# Refining an antibody Fv against a Pseudomonas DUF2591 protein

The surface this antibody Fv covered on its target, a DUF2591 domain-containing protein from Pseudomonas, ran from a largely nonpolar helical patch, across strands bearing hydrophobic and acidic side chains, to a short loop. The heavy-chain variable domain (VH) lay over the helical patch and the strands, and the light-chain variable domain (VL) sat around the loop.

Target sequence: MNDCELLDLAAKAAGIDLEENRHCPSGGIWIVDKKSGLDVIWSPLTNDGDAMRLATSLQLSILWFTNLQYVMVERRGFGENIGWTEDADRGGALRRAITVVAAQIGTTFP

Starting design: VH: QVQLVQSGAEVKKPGASVKVSCKAFGYNVLALAIHWVRQAPGQGLEWVGWINLLTGDTNYAQKFQGRVTMTRDTSISTAYMELSRLRSDDTAVYYCARLEFRRQSLDIWGQGTMVTVSS VL: DIQMTQSPSSVSASVGDRVTIACRASESIDNYLNWYQQRPGKAPQLLIYAASNLHSGVPSRFSGSGSGTDFTLTINSLQPEDFATYYCQQYKSKRWTFGGGTKLEIK

Folding the sequences together gives this model.
Amino acid sequence: MNDCELLDLAAKAAGIDLEENRHCPSGGIWIVDKKSGLDVIWSPLTNDGDAMRLATSLQLSILWFTNLQYVMVERRGFGENIGWTEDADRGGALRRAITVVAAQIGTTFP
Amino acid sequence: QVQLVQSGAEVKKPGASVKVSCKAFGYNVLALAIHWVRQAPGQGLEWVGWINLLTGDTNYAQKFQGRVTMTRDTSISTAYMELSRLRSDDTAVYYCARLEFRRQSLDIWGQGTMVTVSS
Amino acid sequence: DIQMTQSPSSVSASVGDRVTIACRASESIDNYLNWYQQRPGKAPQLLIYAASNLHSGVPSRFSGSGSGTDFTLTINSLQPEDFATYYCQQYKSKRWTFGGGTKLEIK
Repeated sequence: MNDCELLDLAAKAAGIDLEENRHCPSGGIWIVDKKSGLDVIWSPLTNDGDAMRLATSLQLSILWFTNLQYVMVERRGFGENIGWTEDADRGGALRRAITVVAAQIGTTFP
Repeated sequence: QVQLVQSGAEVKKPGASVKVSCKAFGYNVLALAIHWVRQAPGQGLEWVGWINLLTGDTNYAQKFQGRVTMTRDTSISTAYMELSRLRSDDTAVYYCARLEFRRQSLDIWGQGTMVTVSS
Repeated sequence: DIQMTQSPSSVSASVGDRVTIACRASESIDNYLNWYQQRPGKAPQLLIYAASNLHSGVPSRFSGSGSGTDFTLTINSLQPEDFATYYCQQYKSKRWTFGGGTKLEIK
């Protein structure tokens, strides 16, 4: 599954309106911001704010296994483990785990 | 209710590869994580690794790193485990099992696939 | 990897007995431990998750206890269907490991 497919499913889980043509620029996907009505790029894979708001909206659980260098994200039987080798990569690991679990939840919608 | 059905028994020579399939049936099988566990005759259980059926993400036991490849086909809800450079001590029953992720436990198991490696 | 050591490797007991099986981890795994039962010729079945919680449909004569490195599985009033092999398994690490198993045999 490529990143665009992942983001499409994650947006579905979060109730986010996708831009009509579903363009996926590097690291993100175009959405329609409900408050402004404007098209914006939603980037939970690369943007901390987008990832945190996604995790919050879906009430995802985050468990750190720091000595074992991985993070676990889960919700209602869905989940993903993402490891890292460099401490600087921990943020990317968390954002990916959040997005994958959101996408798993998104598969339950029509 | 989820059910896991595995491919049939295989007989292989040393140095060959084997690919075992595990098809998932039931409610929302695309969100499943599948673990692979093997058991040599008369021996205990040995964890091989797992795959996320949606993303294809994998995690392998250190012993199998470099010899095992887990893949999936989302269109038919099927996980695969391929083990290469087979040796006689790879002779085992290979099980697939569903991860119930919240409890981190294997609550539904396939019937097992016997793989025999002999000269 | 986290090593799991089970003891004894086998035990003989009679119907009605109380049996205790031990599992030790090479480092602390908190309560991240499962127990499985495997009857001869069958796939394993989940018995206990998170050290002490019975899986759905598991009889109350089974119980699990422990945390950290030392864990036990106890069967009160052994029944004929309980003669099987029992495995502990840690999931603290993303690389899971099983204990070597304890075979419970009829005396």

All structures and effects on binding described here were computed from a model's assessment of the interface, and none was measured. Numbering is sequential along each chain. Binder residues are marked VH or VL, and unmarked residues belong to the target. Each variant was made from, and compared with, the best design so far, called the working design.

## 1. VH Asp57Tyr

VH Asp57Tyr, in CDR-H2, brought a large predicted loss. The aspartate had sat near the target's Glu80, where like charges should repel. Tyrosine removed the charge but added a bulky ring, and the Fv could no longer be placed reliably. Removing an apparent repulsion was not enough to improve the interface.

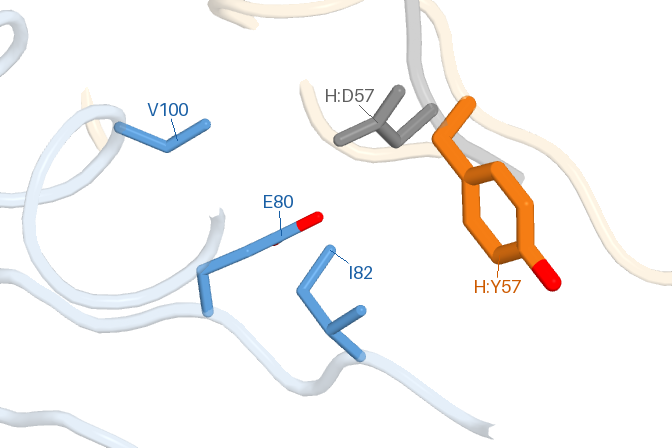
VH Asp57Tyr near target Glu80, Ile82 and Val100, with the old side chain in gray, the new one in orange and target residues in blue. The close-ups each come from a single predicted structure, whose polar contacts are dashed; a bond that most other predictions lack is treated as absent in the text.

## 2. VL Ser93Asn

VL Ser93Asn underperformed badly in silico. This CDR-L3 serine had only grazed Leu68 and Tyr70, yet with the larger asparagine the binding arrangement became uncertain. Such faint contacts did not explain the size of the loss.

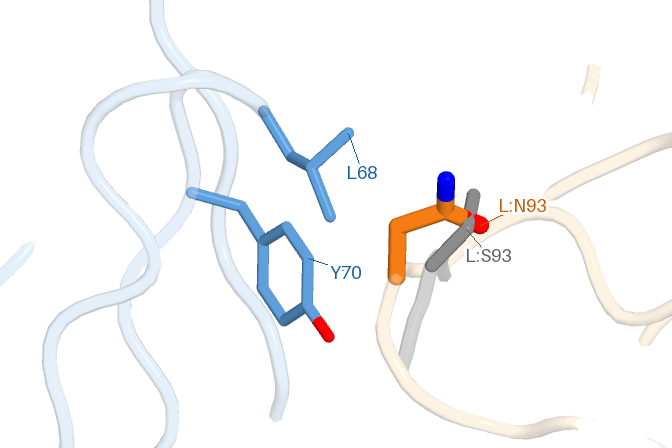
VL Ser93Asn beside target Leu68 and Tyr70, with the variant laid onto the earlier design's pose.

## 3. VH Ala31Trp

VH Ala31Trp, in CDR-H1, was predicted to diminish binding. The alanine's methyl group had rested against Phe78, while the tryptophan variant had no dependable placement. Aromatic rings often pair well, but there may have been too little room for an indole here.

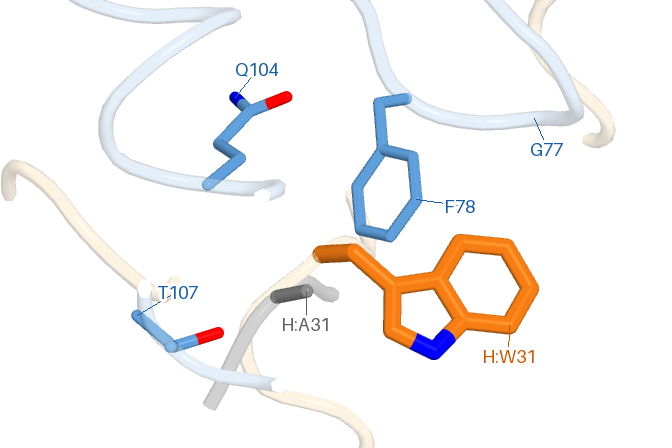
VH Ala31Trp with target Gly77, Phe78, Gln104 and Thr107.

## 4. VH Asn28Thr

A predicted loss followed VH Asn28Thr. The CDR-H1 asparagine had lightly touched Phe78, Thr107 and Thr108. Threonine is also polar, though shorter and branched near the backbone, but its modelled complex was too uncertain to show whether that shape mattered.

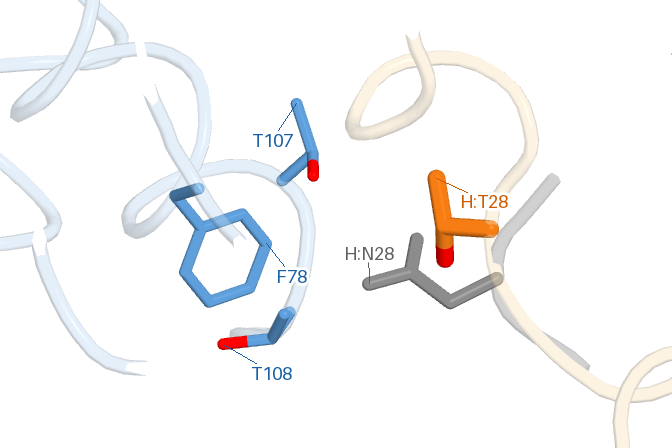
VH Asn28Thr near target Phe78, Thr107 and Thr108.

## 5. VH Gln104Leu

VH Gln104Leu, in CDR-H3, gave a predicted gain and became the working design. Glutamine had lain against Met72, whereas leucine only brushed Leu68 and Asn81, and the Fv shifted on the target.

VH Asn28 now met Phe78, VH Leu30 reached Thr107 as VH Leu54 left it, and VH Ala31 moved from Phe78 to the target's Gln104. VH Asp57 also drew away from Glu80. The benefit probably came from this repositioning more than from the hydrophobic leucine's own contacts.

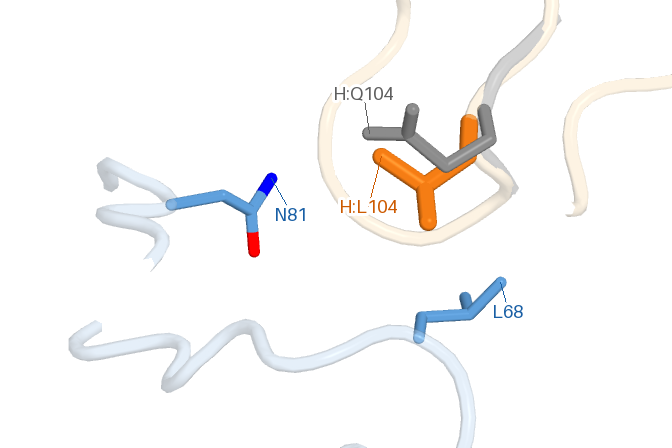
VH Gln104Leu near target Leu68 and Asn81, with the old binder laid onto the new pose.

## 6. VH Ala31Ser + VL Tyr91His

Together, VH Ala31Ser + VL Tyr91His were predicted to diminish binding sharply. VH Ala31 had contacted the target's Gln104, and VL Tyr91, in CDR-L3, had leaned on Leu68. No trustworthy arrangement emerged afterward. Both replacements are more polar and may have weakened this packing, but their effects could not be separated.

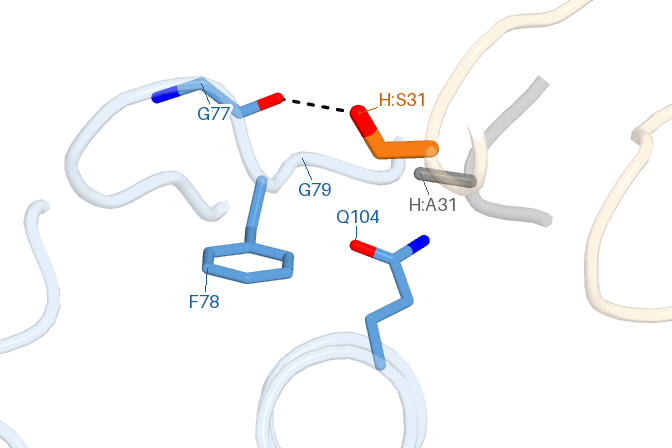
VH Ala31Ser among target Gly77, Phe78, Gly79 and Gln104.

## 7. VH Leu54Val + VL Tyr91Phe

VH Leu54Val + VL Tyr91Phe produced a large predicted loss. VH Leu54, in CDR-H2, had nestled against Met1, Ala103 and Gln104, and VL Tyr91 against Leu68. The new contacts could not be read with confidence. Valine may have been too short for the helical patch, or the tyrosine's hydroxyl may have mattered.

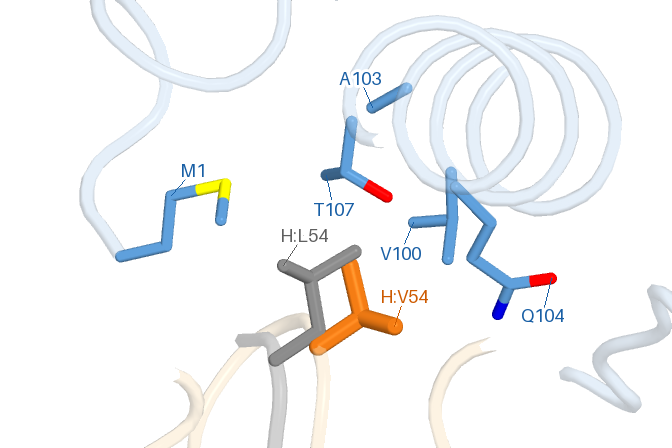
VH Leu54Val facing target Met1, Val100, Ala103, Gln104 and Thr107.

## 8. VH Asp57Ile

In silico, VH Asp57Ile underperformed by a wide margin. In the shifted pose, the aspartate had formed a salt bridge with Arg96. Isoleucine cannot pair with a charge, which may have contributed to the variant's uncertain placement. Tyrosine had also fared poorly before the shift, so the bridge may not have been the aspartate's only role.

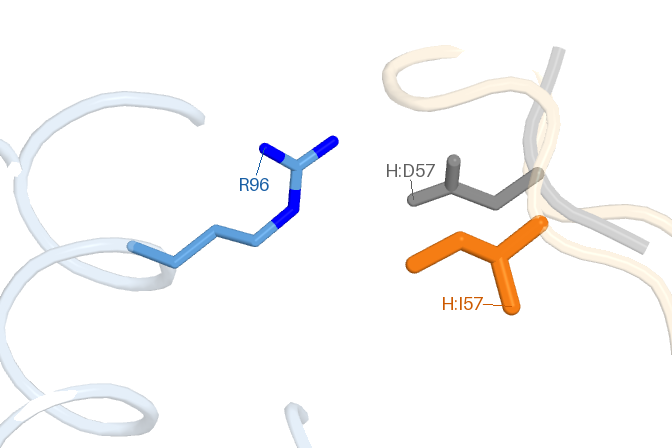
VH Asp57Ile and target Arg96, with the variant laid onto the earlier design's pose.

## 9. VH Thr55Leu + VL Lys94Asn

A steep predicted loss came with VH Thr55Leu + VL Lys94Asn. VH Thr55, in CDR-H2, had touched Val100 and shared a backbone-to-backbone hydrogen bond with Met1. VL Lys94, in CDR-L3, had merely skimmed Leu68, Gln69, Tyr70, Gly83 and Trp84. The variant gave no reliable complex. A larger residue at VH 55 might have pushed the backbones apart, although neither edit was tested alone.

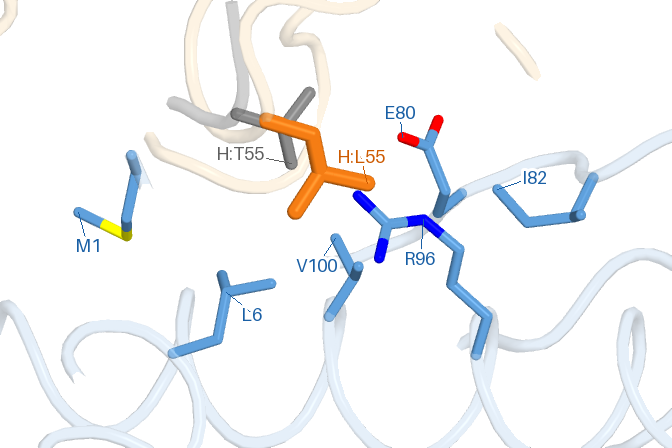
VH Thr55Leu, laid onto the earlier design's pose, with target Met1, Leu6, Glu80, Ile82, Arg96 and Val100.

## 10. VH Asp57Asn + VH Phe101Ser

VH Asp57Asn + VH Phe101Ser was predicted to diminish binding greatly. Asparagine removed the charge that had paired with Arg96. Serine removed a CDR-H3 ring that had covered Met72, Glu74, Phe78 and Gly79, at a position whose backbone hydrogen-bonded to Asn81. Either change could account for the poorly defined complex that resulted.

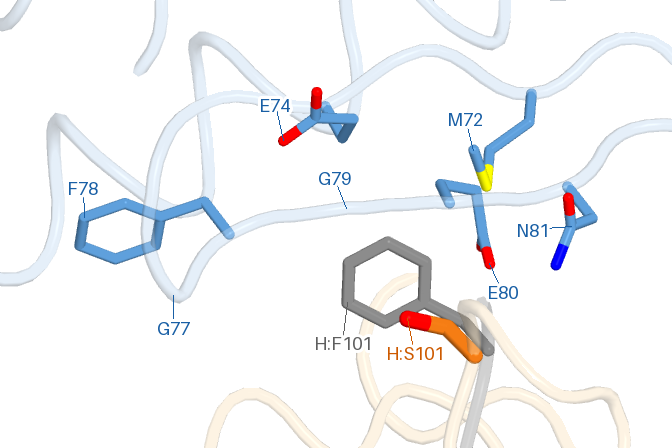
VH Phe101Ser, laid onto the earlier design's pose, with target Met72, Glu74 and Gly77 through Asn81.

## 11. VH Thr55Met + VL Tyr32Phe

VH Thr55Met + VL Tyr32Phe underperformed heavily in silico. VH Thr55 had held Met1 and Val100, and VL Tyr32, in CDR-L1, had lain along Asn67 and Leu68. The variant's position on the target was unresolved. Because phenylalanine preserves the ring, the long methionine seemed the likelier cause, though this pair could not prove it.

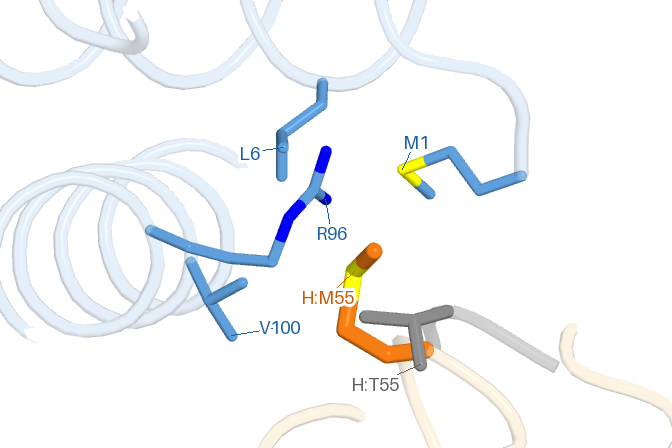
VH Thr55Met near target Met1, Leu6, Arg96 and Val100.

## 12. VH Ala31Gly + VH Leu54Phe

VH Ala31Gly + VH Leu54Phe outperformed the working design in silico, and both edits were kept. Phenylalanine retained the leucine's contacts with Met1, Ala103 and Gln104 and added Val100 and Thr107. Glycine gave up the alanine's packing against Gln104, only skirting it, Gly79 and Glu80.

Elsewhere, VH Phe101 traded Phe78 for Glu80, VH Asn28 left Phe78, and VH Arg102 lost a hydrogen bond to the Arg76 backbone. Wider coverage of the helix, extra room at VH 31, or both could have helped.

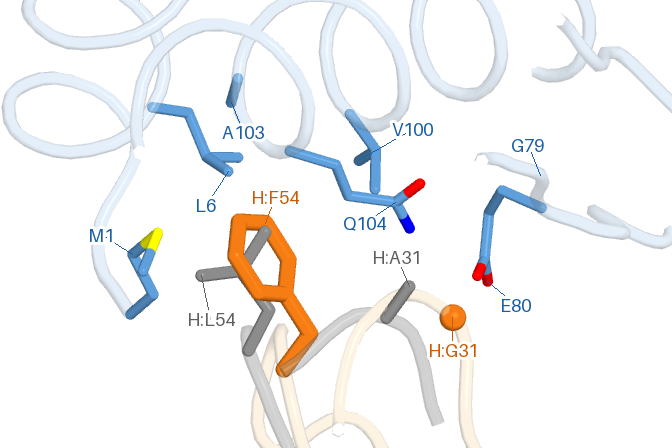
VH Ala31Gly + VH Leu54Phe with target Met1, Leu6, Gly79, Glu80, Val100, Ala103 and Gln104.

## 13. VH Asn52Lys

VH Asn52Lys, in CDR-H2, was predicted to boost binding and was carried forward. Asparagine had hydrogen-bonded to Glu80. Lysine lay along that glutamate, formed a salt bridge with it and donated a hydrogen bond to the Asn81 backbone. Its reach and positive charge apparently suited this acidic strand, outweighing the contact VH Phe101 lost with Glu74.

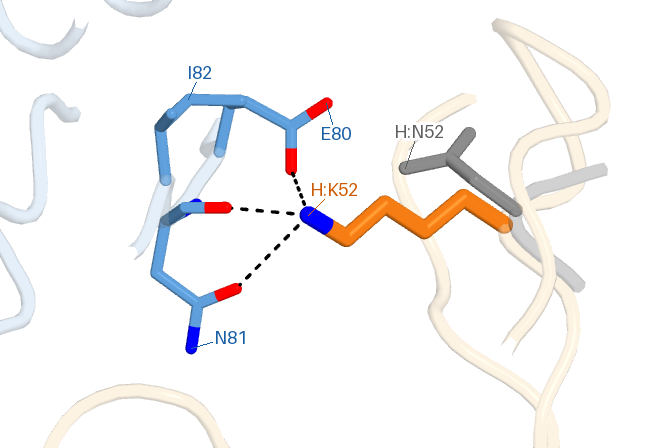
VH Asn52Lys beside target Glu80, Asn81 and Ile82.

## 14. VH Asn28Asp + VH Thr55Tyr

For VH Asn28Asp + VH Thr55Tyr, the predicted loss was large. By this stage VH Asn28 had contacted Gly77 and Phe78 and hydrogen-bonded to the Arg76 backbone. Aspartate, whose charged side chain cannot donate such a bond, kept only Phe78. Tyrosine still touched Val100 but lacked the threonine's backbone bond to Met1.

VH Phe54 also lost Thr107, and VH Phe101 lost its packing against Glu80 and Asn81. Either missing hydrogen bond could have loosened the wider interface.

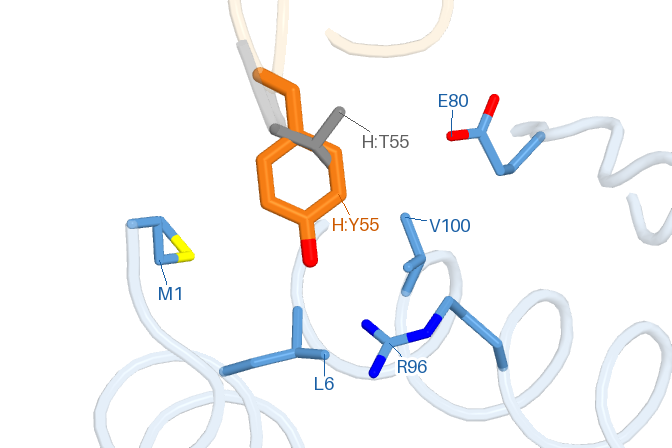
VH Thr55Tyr among target Met1, Leu6, Glu80, Arg96 and Val100.

## 15. VH Phe54Leu

The reversion VH Phe54Leu left predicted binding about the same, so phenylalanine stayed. Leucine held Met1, Ala103 and Gln104 but relinquished Val100 and Thr107. In possible compensation, VH Phe101 shifted its packing from Glu80 and Asn81 to Glu74 and Phe78 and regained its backbone hydrogen bond to Asn81. The ring at VH 54 was dispensable in this setting, a caution against crediting it alone for variant 12.

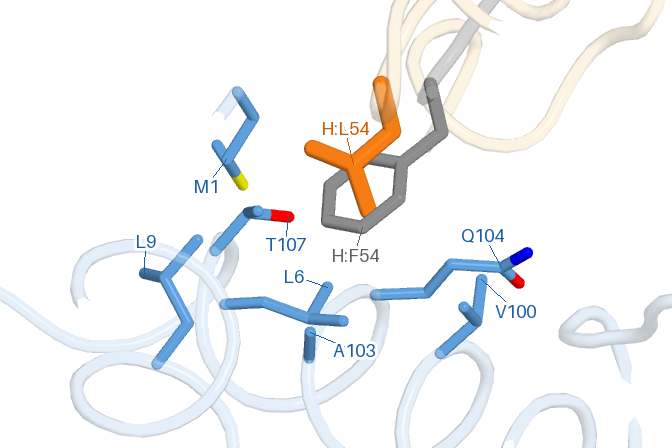
VH Phe54Leu facing target Met1, Leu6, Leu9, Val100, Ala103, Gln104 and Thr107.

## 16. VH Phe101Arg + VL Tyr32Phe

VH Phe101Arg + VL Tyr32Phe yielded a predicted gain, and both edits entered the working design. Arginine preserved the ring's contacts with Met72, Gly79, Glu80 and Asn81. It also hydrogen-bonded to the Gly77 backbone and, through its own backbone, to Asn81. VL Phe32 touched Asn67 and Leu68 as tyrosine had, and VH Leu30 gained the target's Gln104.

Arginine can pack with its long stem while donating hydrogen bonds from its tip, a plausible source of the gain, though it was never tested alone. The tolerance of VL Phe32 here cast further suspicion on VH Thr55Met in variant 11.

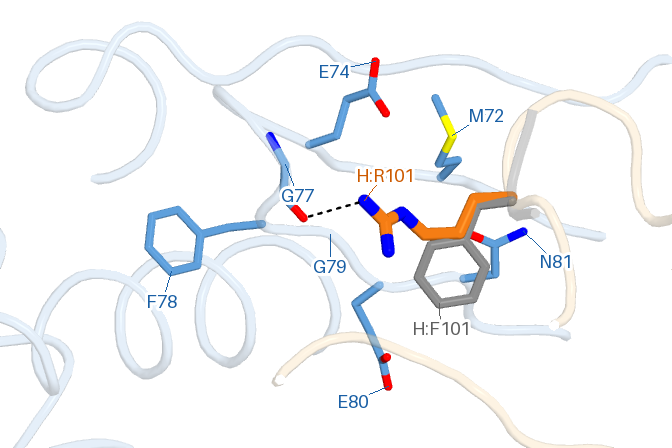
VH Phe101Arg with target Met72, Glu74 and Gly77 through Asn81.

## 17. VL Lys92Ile

VL Lys92Ile was roughly neutral in silico and was not adopted. The CDR-L3 lysine had made glancing contact with Asn67 and Leu68, and isoleucine only grazed Leu68. The position was probably too peripheral for either charge or hydrophobicity to count for much.

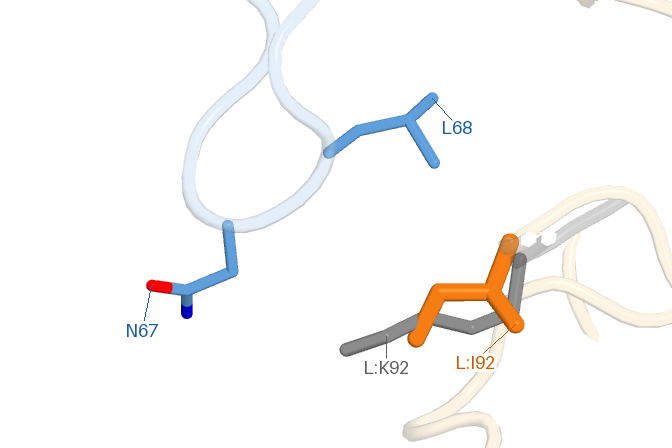
VL Lys92Ile near target Asn67 and Leu68.

## 18. VH Asn28Glu

With VH Asn28Glu, predicted binding hardly changed, and the working design kept asparagine. Glutamate stayed against Gly77 but lost the Phe78 contact and the hydrogen bond to the Gly77 backbone, and VH Arg101 lost its bond to that backbone too. The contacts did not explain why this cost so little. The result did suggest that VH Thr55Tyr was the more damaging edit in variant 14.

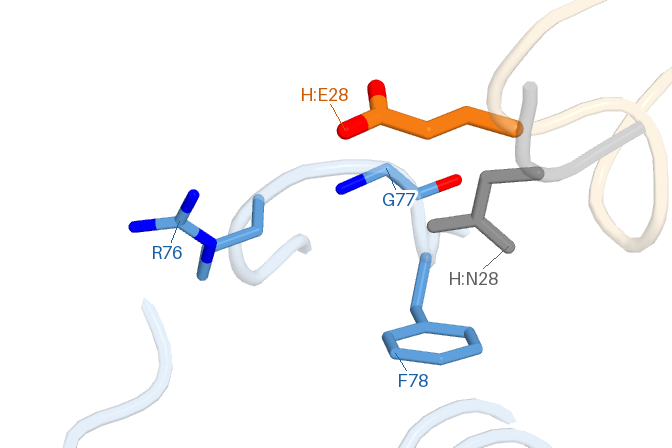
VH Asn28Glu beside target Arg76, Gly77 and Phe78.

## The final design and what this target wants

Variant 16 was the best design overall and far outperformed the starting Fv in silico. It carried VH Ala31Gly + VH Asn52Lys + VH Leu54Phe + VH Phe101Arg + VH Gln104Leu + VL Tyr32Phe, and its interface was predicted with confidence.

Final design: VH: QVQLVQSGAEVKKPGASVKVSCKAFGYNVLGLAIHWVRQAPGQGLEWVGWIKLFTGDTNYAQKFQGRVTMTRDTSISTAYMELSRLRSDDTAVYYCARLERRRLSLDIWGQGTMVTVSS VL: DIQMTQSPSSVSASVGDRVTIACRASESIDNFLNWYQQRPGKAPQLLIYAASNLHSGVPSRFSGSGSGTDFTLTINSLQPEDFATYYCQQYKSKRWTFGGGTKLEIK

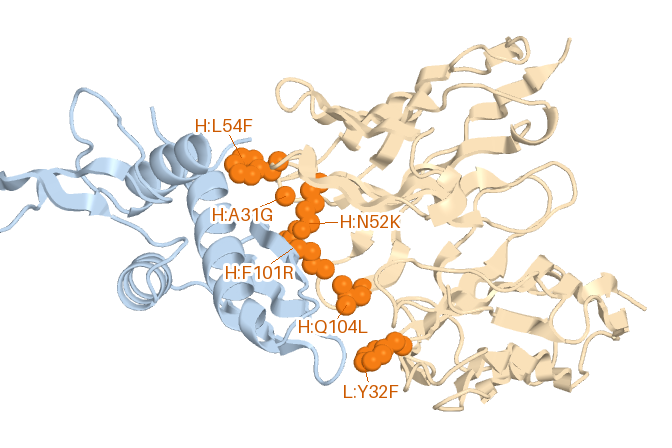
The whole final complex, with the target in pale blue, the binder in pale orange and side chains that differ from the start as orange spheres.

Over the acidic strands, the predictions favored long, positively charged side chains. VH Lys52 paired with Glu80, VH Arg102 paired with Glu74, and VH Arg101 combined packing with hydrogen bonds. Nearby, leucine was preferred to glutamine at VH 104 and ended up against Phe65.

On the helical patch, the models favored hydrophobic cover from VH Leu30 and from either phenylalanine or leucine at VH 54, with the compact VH Thr55 bonded to the Met1 backbone. At the loop, aromatic rings at VL 32 and VL 91 covered Leu68, while VL Lys94 lay against neighbouring Tyr70 and Gly83. VL 92 tolerated isoleucine, and VH 28 tolerated glutamate, although threonine there had underperformed.

The predictions argued against great bulk at VH 31, asparagine at VL 93 and, on the evidence of paired edits only, larger residues at VH 55 or changes to VL Tyr91. They also favored keeping VH Asp57. Although it again lay near Glu80 in the final model, every variant that replaced it suffered a large predicted loss.